Shaping a minibinder for a PIN domain protein

The target is a predicted nucleic acid-binding protein from Selenomonadales that contains a PIN domain; the sequence shown may be just one domain of it.

Target sequence: MKIIDANVILRYLTNDVPDQAKRVEKLLEKVEAGDEDVFLPDIILADIIWILEGYYKQPRERIRDWITTLLSLRGLKFSDKNIALDALDIYVDKGIDWSDAFTASQMINRGIAEIYSFDKHFDRIANITRVEPLGDQA

The site is largely helical. It includes the target's Tyr12 to Asn15, the stretch from Tyr56 to Arg74, and flanking patches around Glu29 and Leu85. The binder has 93 residues and three helices.

Starting binder: MRRRRRRRRRRRRRRRRRRRRRRFREPLRRYARNESDPRDLRELLRAARRRIRDYEEELAEVPPGQRPFIVRMIALLQRVFSRAAEEFRRARR

Predicted complex (target, then binder):
Amino acid sequence: MKIIDANVILRYLTNDVPDQAKRVEKLLEKVEAGDEDVFLPDIILADIIWILEGYYKQPRERIRDWITTLLSLRGLKFSDKNIALDALDIYVDKGIDWSDAFTASQMINRGIAEIYSFDKHFDRIANITRVEPLGDQA
Amino acid sequence: MRRRRRRRRRRRRRRRRRRRRRRFREPLRRYARNESDPRDLRELLRAARRRIRDYEEELAEVPPGQRPFIVRMIALLQRVFSRAAEEFRRARR
């Protein structure tokens, strides 16, 4: 089993370097068939999403389709696919950035309802309570 | 009165988005988890075919710079469709 880096996935999706995109296409054929196992780290997934949205200007619904479909490939392994799949819905539906959406998904999966944060974006998520530090007030 | 109306509109919008996403997302989620029974596989095949058609229609309407991304999405969905179809056929043996 090998790790798969962000640039390998991005070469396929963007076709910016056609020769490399063709090589990755052949790799993904093996991964889809289950003939090769690759691991996608959480932080690499975050990089891919950030680059697709910020640099390549891809709409979040299209990003969700790509990532969900990649996670369905039999040879593609990930830490917890349920957390990622739920995070994709939060990312698309609530319009919060990926790191916050993934954090929210982890919280829900672990039964953690409260987060210390100054970021009001968490208020958009039904099962999460945002708590601001009180300082000396307690 | 204004708060009640806003809450009802928000709830209705959420239900519509959830329904649309469930028609595509739920079968694909079960498949990604390797938890699909033959009925789930049939639903996935139908949902993937619809999504591919949606992207094929979109391909004609997007700017040329966006077309490679759509082509790659279609190709990826076609691979999932082919795998799921093979799995469905084997489950019927």
């Amino acid at each position: 089993m090998k790790i798969i880096d962000a640039n390998v996935i991005l070469r396929y999706l963007t076709n910016d370097v056609p020769d490399q995109a063709k090589r990755v296409e052949k790799l993904l054929e093996k991964v889809e068939a289950g003939d090769e196992d690759v691991f996608l780290p959480d932080i690499i997934l975050a990089d891919i999403i950030w680059i697709l949205e910020g640099y390549y200007k891809q709409p979040r619904e299209r990003i969700r389709d790509w990532i969900t479909t990649l996670l369905s490939l039999r040879g593609l392994k990930f830490s917890d696919k349920n957390i990622a799949l739920d995070a994709l819905d939060i990312y698309v539906d609530k319009g919060i950035d990926w790191s916050d959406a993934f954090t929210a998904s982890q919280m829900i999966n672990r039964g953690i309802a409260e987060i210390y944060s100054f970021d009001k974006h968490f208020d958009r998520i039904a099962n999460i309570t945002r708590v601001e530090p009180l300082g000396d007030q307690a | 009165m204004r708060r009640r109306r806003r809450r009802r509109r928000r709830r209705r919008r959420r239900r519509r988005r959830r329904r649309r996403r469930r028609r595509f997302r739920e079968p694909l989620r079960r498949y990604a988890r390797n938890e699909s029974d033959p009925r789930d596989l049939r639903e996935l095949l139908r949902a993937a075919r619809r999504r591919i058609r949606d992207y094929e229609e979109e391909l004609a309407e997007v700017p040329p710079g966006q077309r490679p991304f759509i082509v790659r999405m279609i190709a990826l969905l076609q691979r999932v469709f082919s795998r799921a179809a093979e799995e469905f056929r084997r489950a019927r043996r």

All structures and binding effects described here are computed, and none has been measured. Each round substitutes binder residues in the working design, the best so far; the partners they touch belong to the target.

1. Phenylalanine goes in place of Arg72 and glycine in place of Val80, both in helix 3. Arg72 hydrogen-bonds to the target's Tyr12 backbone and Asn15 and pairs with Glu25; Val80 only grazes the target. Relative to the working design, the predicted interaction is weaker, and the pair is dropped. Phe72 rests on Tyr12 without those polar bonds. Their loss may be responsible, though glycine can also loosen a helix.

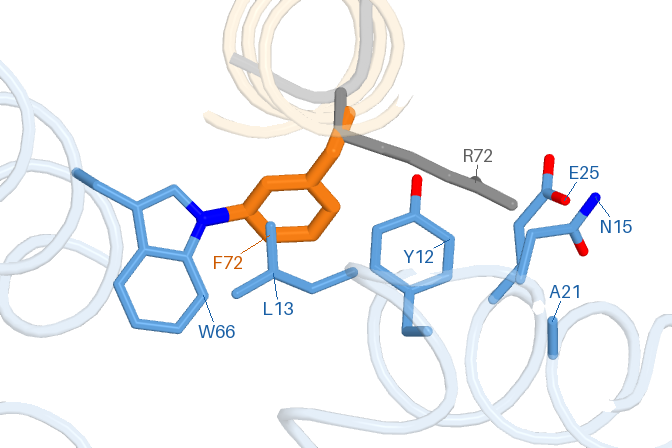
Phenylalanine in place of Arg72 near target Tyr12, Asn15 and Glu25, with the old side chain gray, the new one orange and target residues blue. The close-ups each come from a single predicted structure, whose polar contacts are dashed; a bond that most other predictions lack is treated as absent in the text.

2. This round puts phenylalanine in place of Arg29, lysine in place of Pro68, threonine in place of Arg72 and lysine in place of Met73. Arg29 pairs with target Asp86, Pro68 skims Leu13, Arg72 holds its polar network, and Met73 lies against Asp65, Trp66 and Thr69. Checked in silico, the set looks like a large downgrade and is discarded. No reliable complex emerges to inspect, but a charge beside target Trp66 is one plausible cost.

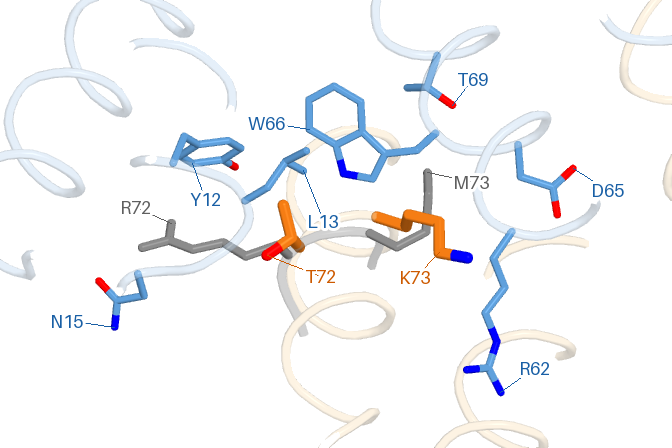
Threonine in place of Arg72 and lysine in place of Met73, with target Tyr12, Asp65 and Trp66.

3. The binder receives tyrosine in place of Arg21, glutamate in place of Ala32, asparagine in place of Tyr55 and lysine in place of Arg83. The old residues respectively sit near the like charge of target Arg64, touch Ser72, hydrogen-bond to Asp65 and lean on Glu32. The computed verdict is an impaired binder, which is not kept. Tyr21 bonds to target Thr68 and Asp89, and Glu32 pairs with target Lys81. Asn55, however, seems too short to reach Asp65, which may outweigh those gains.

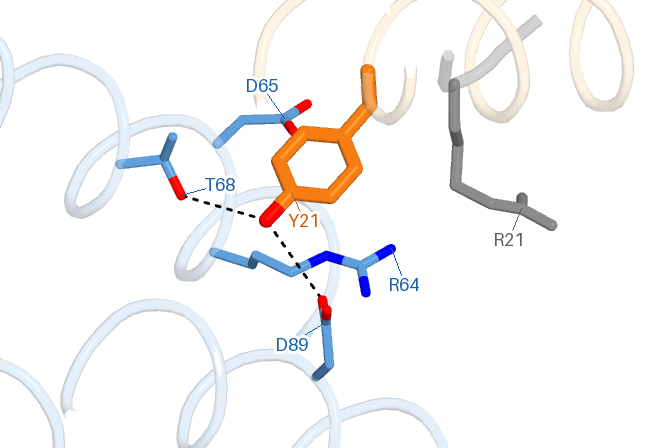
Tyrosine in place of Arg21 near target Arg64, Thr68 and Asp89, with the old binder overlaid on the new pose.

4. Lysine stands in place of Tyr55, the helix 2 partner of target Asp65, and histidine in place of Val80, which brushes target Thr69, Ser72 and Leu73. Per the model, the pair probably lowers affinity sharply, so it is rejected. The binder cannot be placed with confidence. Losing the tyrosine ring or crowding position 80 could each contribute.

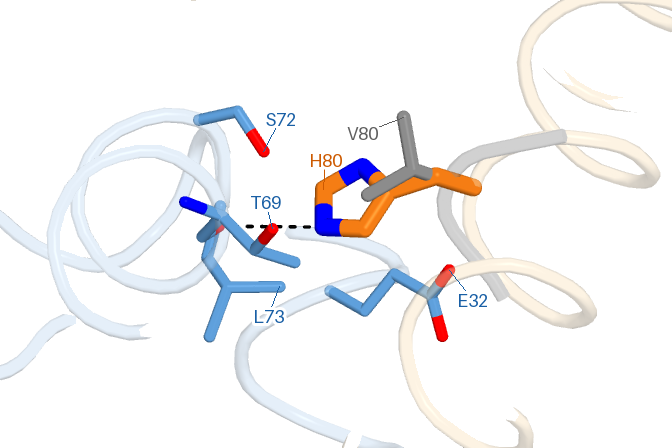
Histidine in place of Val80, with target Thr69, Ser72 and Leu73.

5. Phenylalanine comes in place of both Tyr31 and Arg72, isoleucine in place of Glu58, and methionine in place of Leu76. Tyr31 holds target Ser72 and Arg74, Arg72 bonds around Tyr12, Glu58 pairs with Arg62, and Leu76 nestles against Thr69, Leu70 and Leu73. Predicted affinity is severely compromised, and the working design stands. Phe31 and Ile58 scarcely reach the target, Phe72 makes no hydrogen bonds, and Met76 shifts toward Tyr12. Nonpolar contact apparently fails to repay the polar bonds removed.

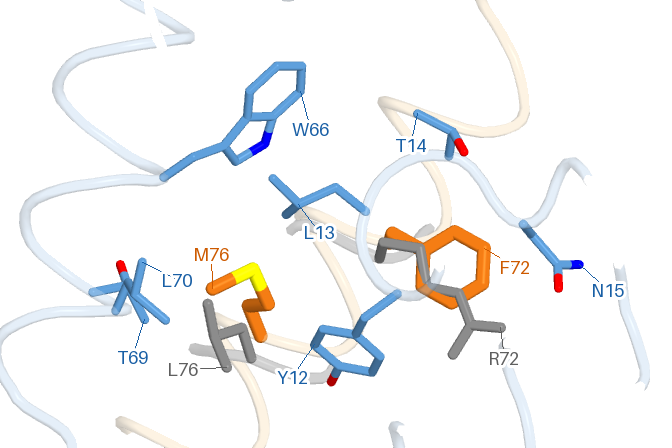
Phenylalanine in place of Arg72 and methionine in place of Leu76, with target Tyr12, Asn15 and Thr69.

6. Aspartate goes in place of Pro68, at the edge of the interface, and isoleucine in place of Phe69, which lies against target Leu13, Thr14, Tyr56 and Gln58. In the model, the pair leaves binding about as it was and is not adopted. Asp68 touches target Asn15, while Ile69 keeps the ring's partners, suggesting that this hollow does not need an aromatic group.

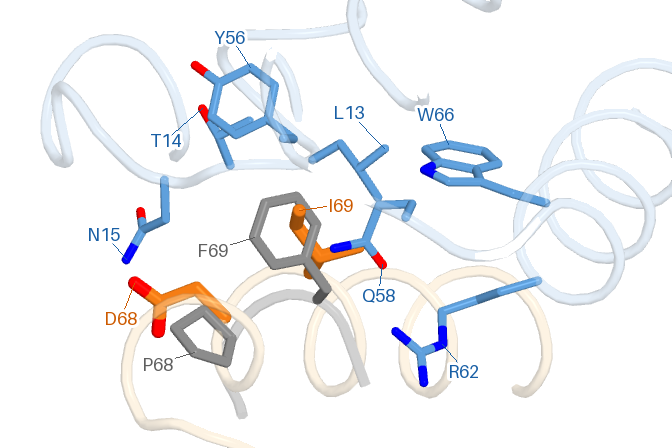
Isoleucine in place of Phe69 and aspartate in place of Pro68, with target Leu13, Asn15 and Tyr56.

7. The substitutions are asparagine in place of Leu28, methionine in place of Ala32, tryptophan in place of Tyr55 and valine in place of Leu76. The originals meet target Thr68, Ser72, Asp65 and Leu70, respectively, all along one helix. Relative to the working design, the predicted interaction is much weaker, and the set is abandoned. No dependable pose results; reshaping so much of the surface facing that helix may spoil the fit.

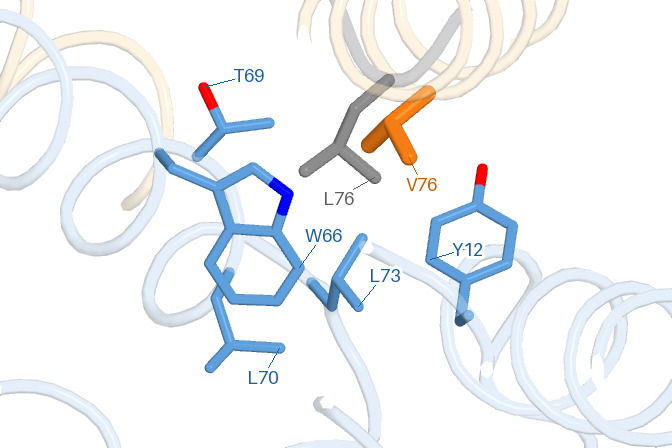
Valine in place of Leu76, with target Thr69, Leu70 and Leu73.

8. Proline comes in place of Arg7, which has no lasting hold on the target, and isoleucine in place of Phe69, in the hollow by target Tyr56. Checked in silico, this looks like a wash, and the working design stays. Pro7 also remains clear of the interface, while Ile69 now meets target Gln58 and Trp66. The smaller hydrophobic side chain again seems sufficient.

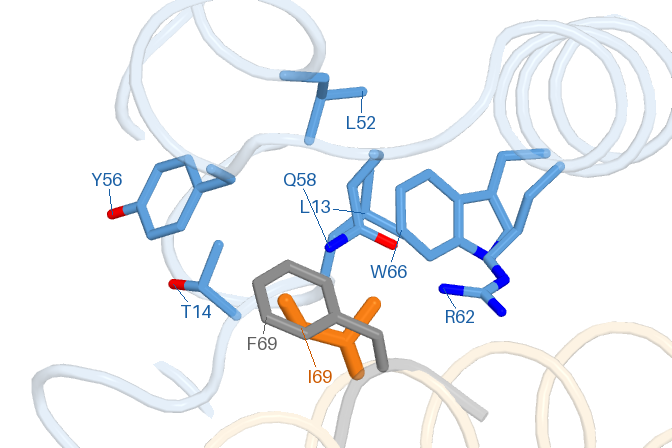
Isoleucine in place of Phe69, with target Tyr56, Gln58 and Trp66.

9. Tyrosine goes in place of Arg21, Arg72 and Leu76, and alanine in place of Tyr31. The arginines lie by target Arg64 and Tyr12 respectively, Leu76 by Leu70, and Tyr31 against Ser72 and Arg74. The computed verdict is a badly impaired binder, which is set aside. Tyr72 and Tyr76 make broad contact and bond to the target backbone, but Ala31 loses touch. The missing anchor at 31, or crowding by the new rings in helix 3, may explain the decline.

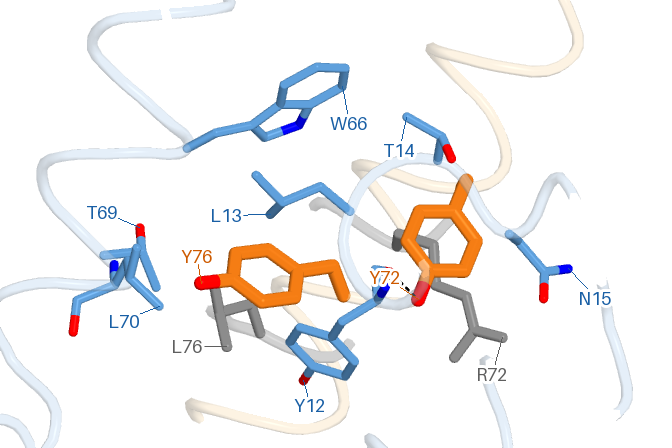
Tyrosine in place of Arg72 and Leu76, with target Tyr12, Trp66 and Leu70.

10. Helix 3 takes tyrosine in place of Phe69, isoleucine in place of Leu76, lysine in place of Arg83 and aspartate in place of Glu87. The old residues engage target Tyr56, Leu70, Glu32 and Arg74, respectively. Per the model, affinity probably changes little, and the set is not retained. Tyr69 stays in its hollow, Ile76 meets target Tyr12, Leu13 and Thr69, and Lys83 keeps its partner. Asp87 loses the salt bridge, which therefore seems dispensable here.

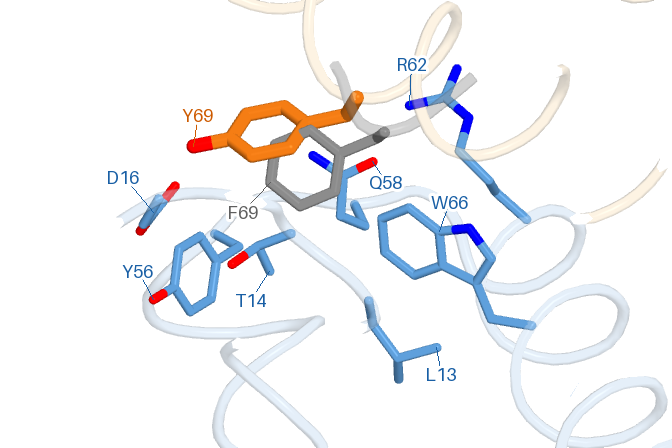
Tyrosine in place of Phe69, with target Thr14, Tyr56, Gln58 and Trp66.

11. This round puts glutamate in place of Arg21, aspartate in place of Tyr31, arginine in place of Tyr55 and leucine in place of Ala75. Arg21 neighbors target Arg64, the tyrosines hold Arg74 and Asp65 respectively, and Ala75 grazes Tyr12. Predicted affinity is compromised, so the set is dropped. Asp31 pairs with target Arg74, but Arg55 hardly reaches Asp65, and Glu21 faces the like charges of Glu61 and Asp65. Charge appears a poor replacement for the tyrosines' close fit.

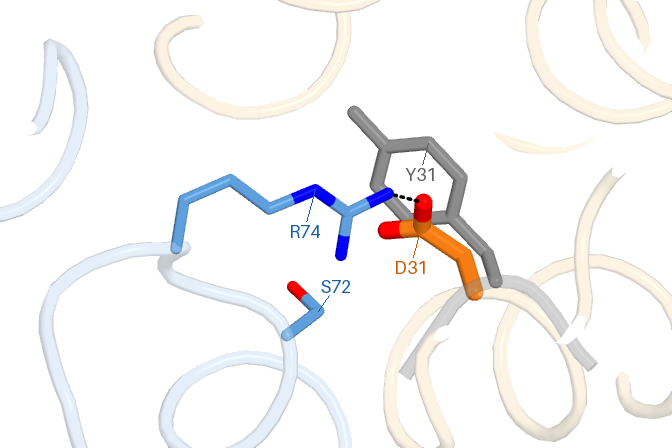
Aspartate in place of Tyr31, with target Ser72 and Arg74.

12. Proline stands in place of Arg33, which hydrogen-bonds to target Asn82, and serine in place of Arg51, which pairs with Asp65. In the model, these substitutions reduce binding, and neither is kept. Pro33 touches target Arg74, Ser51 falls out of contact, and the binder's Tyr31 loses its hold. Proline may distort the end of helix 1, adding to the cost of the lost salt bridge.

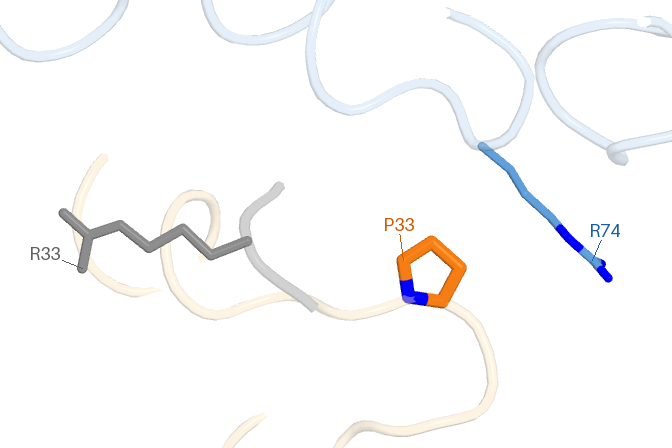
Proline in place of Arg33 beside target Arg74, with the old binder overlaid on the new pose.

13. Lysine goes in place of Arg25, Ala32 and Arg79, and glutamate in place of the loop residue Val62. Arg25 pairs with target Asp89, Ala32 touches Ser72, Arg79 bridges Glu29 and Glu32, and Val62 skims Arg62. Relative to the working design, the predicted interaction is far weaker, and the set is rejected. Lys25, Glu62 and Lys79 all form salt bridges, yet Tyr31 loses target Ser72 and Arg74. The long Lys32, now against target Lys81, may displace its neighbor.

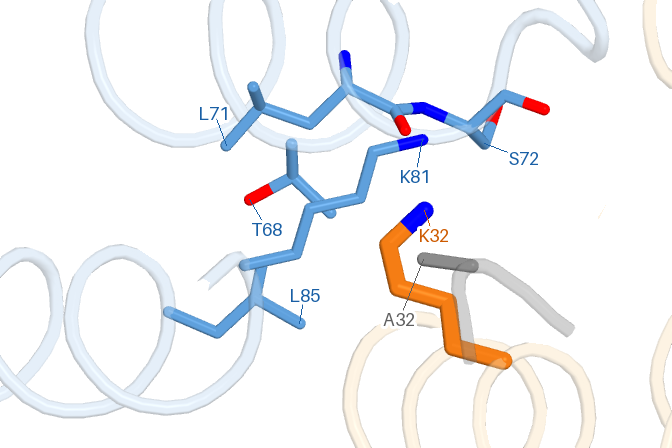
Lysine in place of Ala32, with target Leu71, Ser72 and Lys81.

14. Glutamine comes in place of both Arg25, the partner of target Asp89, and Arg72, which bonds to Tyr12, Asn15 and Glu25. Checked in silico, the pair looks like an upgrade and becomes the working design. Gln25 hydrogen-bonds to target Asp65 and Thr68 and lies against Arg64. Gln72 keeps the bond to the Tyr12 backbone and also reaches Trp66, while the binder's Phe24 settles on Asp65. Compact neutral amides may seat the helices better than the salt bridges do, though neither substitution is tested alone.

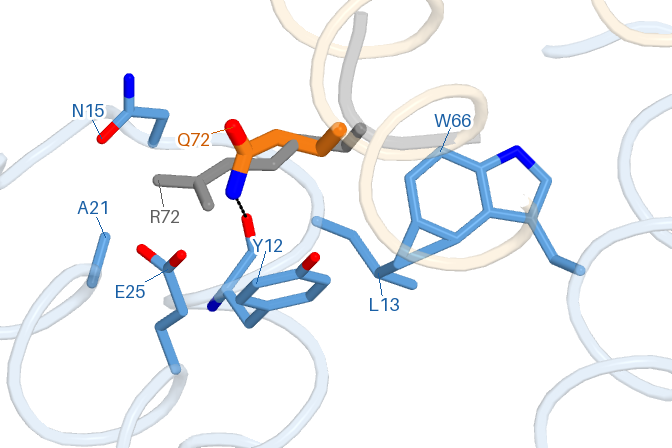
Glutamine in place of Arg72, with target Tyr12, Leu13, Asn15 and Trp66.

15. Tyrosine goes in place of Arg51, which pairs with target Asp65, and leucine in place of Gln66, which hydrogen-bonds to Gln58 and Arg62. The computed verdict is an impaired binder, and the working design is unchanged. Tyr51 still bonds to Asp65, but without a charge, and Leu66 makes only glancing contact. Weaker polar pairing is a likely cause, along with the loss of a salt bridge that Arg21 now makes to target Glu61 in the working design.

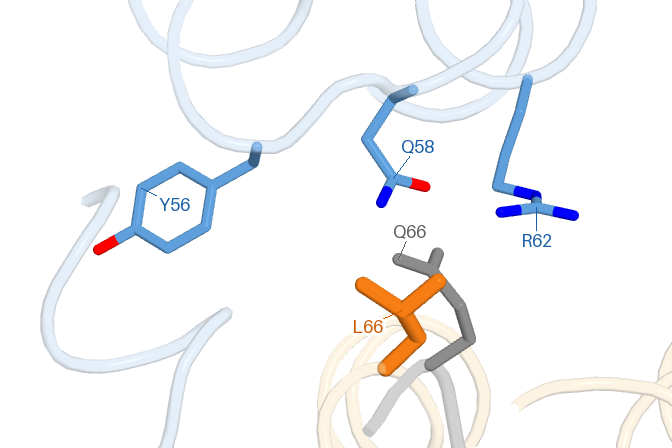
Leucine in place of Gln66, with target Tyr56, Gln58 and Arg62.

16. The binder receives lysine in place of Arg29, isoleucine in place of both Phe69 and Leu77, and leucine in place of Met73. Arg29 by now pairs with target Asp89, Phe69 fills its hollow, Leu77 touches Thr69, and Met73 lies on Asp65 and Trp66. Per the model, the set probably boosts affinity, and all four substitutions are carried forward. Lys29 and Ile69 keep most of their predecessors' contacts, Ile77 recedes, and Leu73 adds target Arg62, as does Tyr55. Since Ile69 appears neutral in earlier rounds, a snugger fit at 73 is a reasonable but unproven explanation.

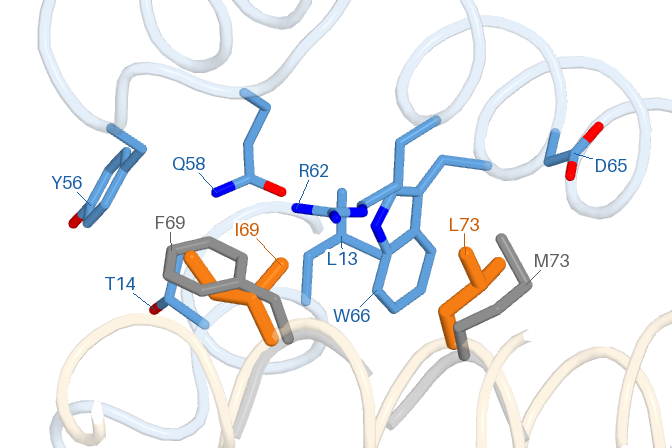
Isoleucine in place of Phe69 and leucine in place of Met73, with target Tyr56, Arg62, Asp65 and Trp66.

17. This round puts glutamine in place of Leu28, histidine in place of Tyr55, arginine in place of Gln72 and isoleucine in place of Leu73. Leu28 rests on target Thr68 and Thr69, Gln72 bonds to Tyr12, and Tyr55 and Leu73 both cover Arg62 and Asp65. Predicted affinity is severely compromised, and the set is discarded. Arg72 regains its polar network, but Gln28 disengages, His55 keeps only a hydrogen bond, and Ile73 leaves Asp65. Looser packing along that target helix probably dominates.

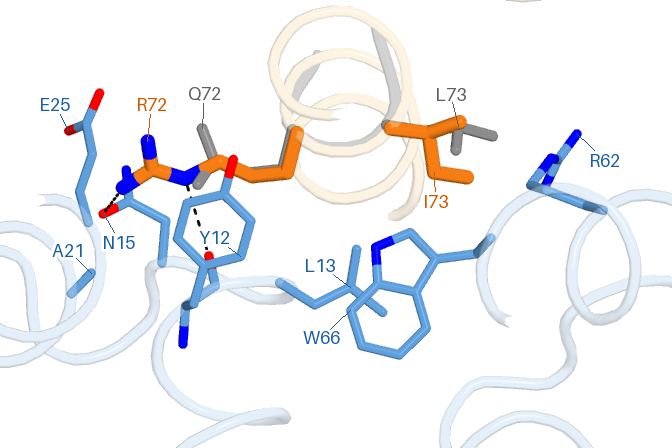
Arginine in place of Gln72 and isoleucine in place of Leu73, with target Tyr12, Glu25, Arg62 and Trp66.

18. Glutamine stands in place of Asn34, asparagine in place of both Tyr55 and Gln66, and isoleucine in place of Leu73. Asn34 and Gln66 only brush the target, whereas Tyr55 and Leu73 press against its Arg62 and Asp65. In the model, the set greatly reduces binding and is not kept. Asn55 loses contact, and Ile73 retains only target Trp66. Uncovering Arg62 and Asp65 is the likeliest cause.

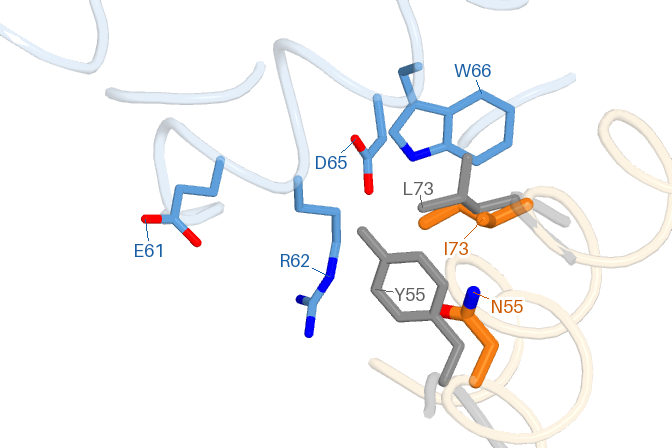
Isoleucine in place of Leu73 and asparagine in place of Tyr55, with target Arg62, Asp65 and Trp66.

19. Lysine goes in place of Leu73, which lies on target Arg62, Asp65 and Trp66, and aspartate in place of Glu87, the partner of Arg74. Relative to the working design, the predicted interaction is much weaker, and the pair is rejected. Asp87 keeps the salt bridge. Lys73 bonds to target Gln58 but brings a positive charge close to Arg62, making it the more probable source of the loss.

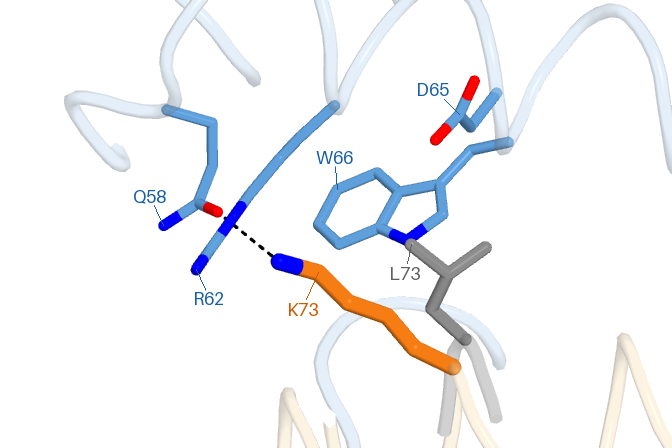
Lysine in place of Leu73, with target Gln58, Arg62 and Trp66.

The best design overall comes from round 16 and carries Gln25, Lys29, Ile69, Gln72, Leu73 and Ile77. Its interface is modelled with confidence, and it is predicted to bind far better than the starting binder.

Final binder: MRRRRRRRRRRRRRRRRRRRRRRFQEPLKRYARNESDPRDLRELLRAARRRIRDYEEELAEVPPGQRPIIVQLIALIQRVFSRAAEEFRRARR

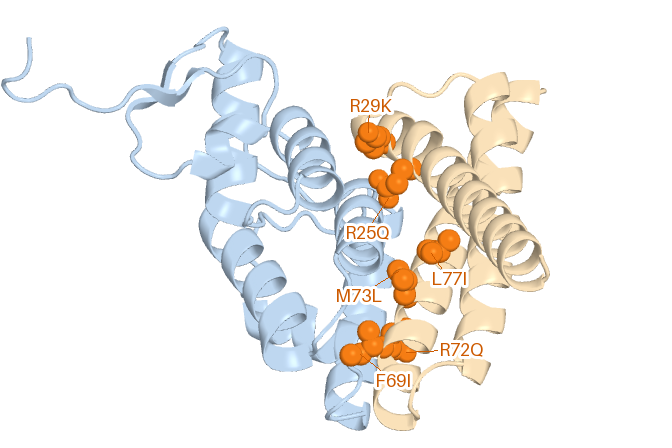
The final complex, with the target pale blue, the binder pale orange and side chains that differ from the start as orange spheres.

The predictions favor a binder that fits closely along the target helix bearing Arg62, Asp65, Trp66, Thr68 and Thr69. On the binder, that means leucine at 73 and 28, a medium aliphatic residue at 76, and tyrosine at 55, where it both covers and hydrogen-bonds to target Asp65. Position 69 accepts an aliphatic or aromatic group. Glutamines at 25 and 72 are favored together, bonding to the same helix and to the target's Tyr12 backbone, respectively. Tyr31 and a small residue at 32 secure the edge by target Ser72 and Arg74, while Arg51 and Glu58 complement target Asp65 and Arg62.

The predictions disfavor variants with lysine or isoleucine at 73, aromatic rings at 72, polar residues at 28, long side chains at 32, proline at 33, or any tested replacement of Tyr31 or Tyr55, although each of these arrives alongside other substitutions. Added salt bridges do not appear to compensate for lost packing.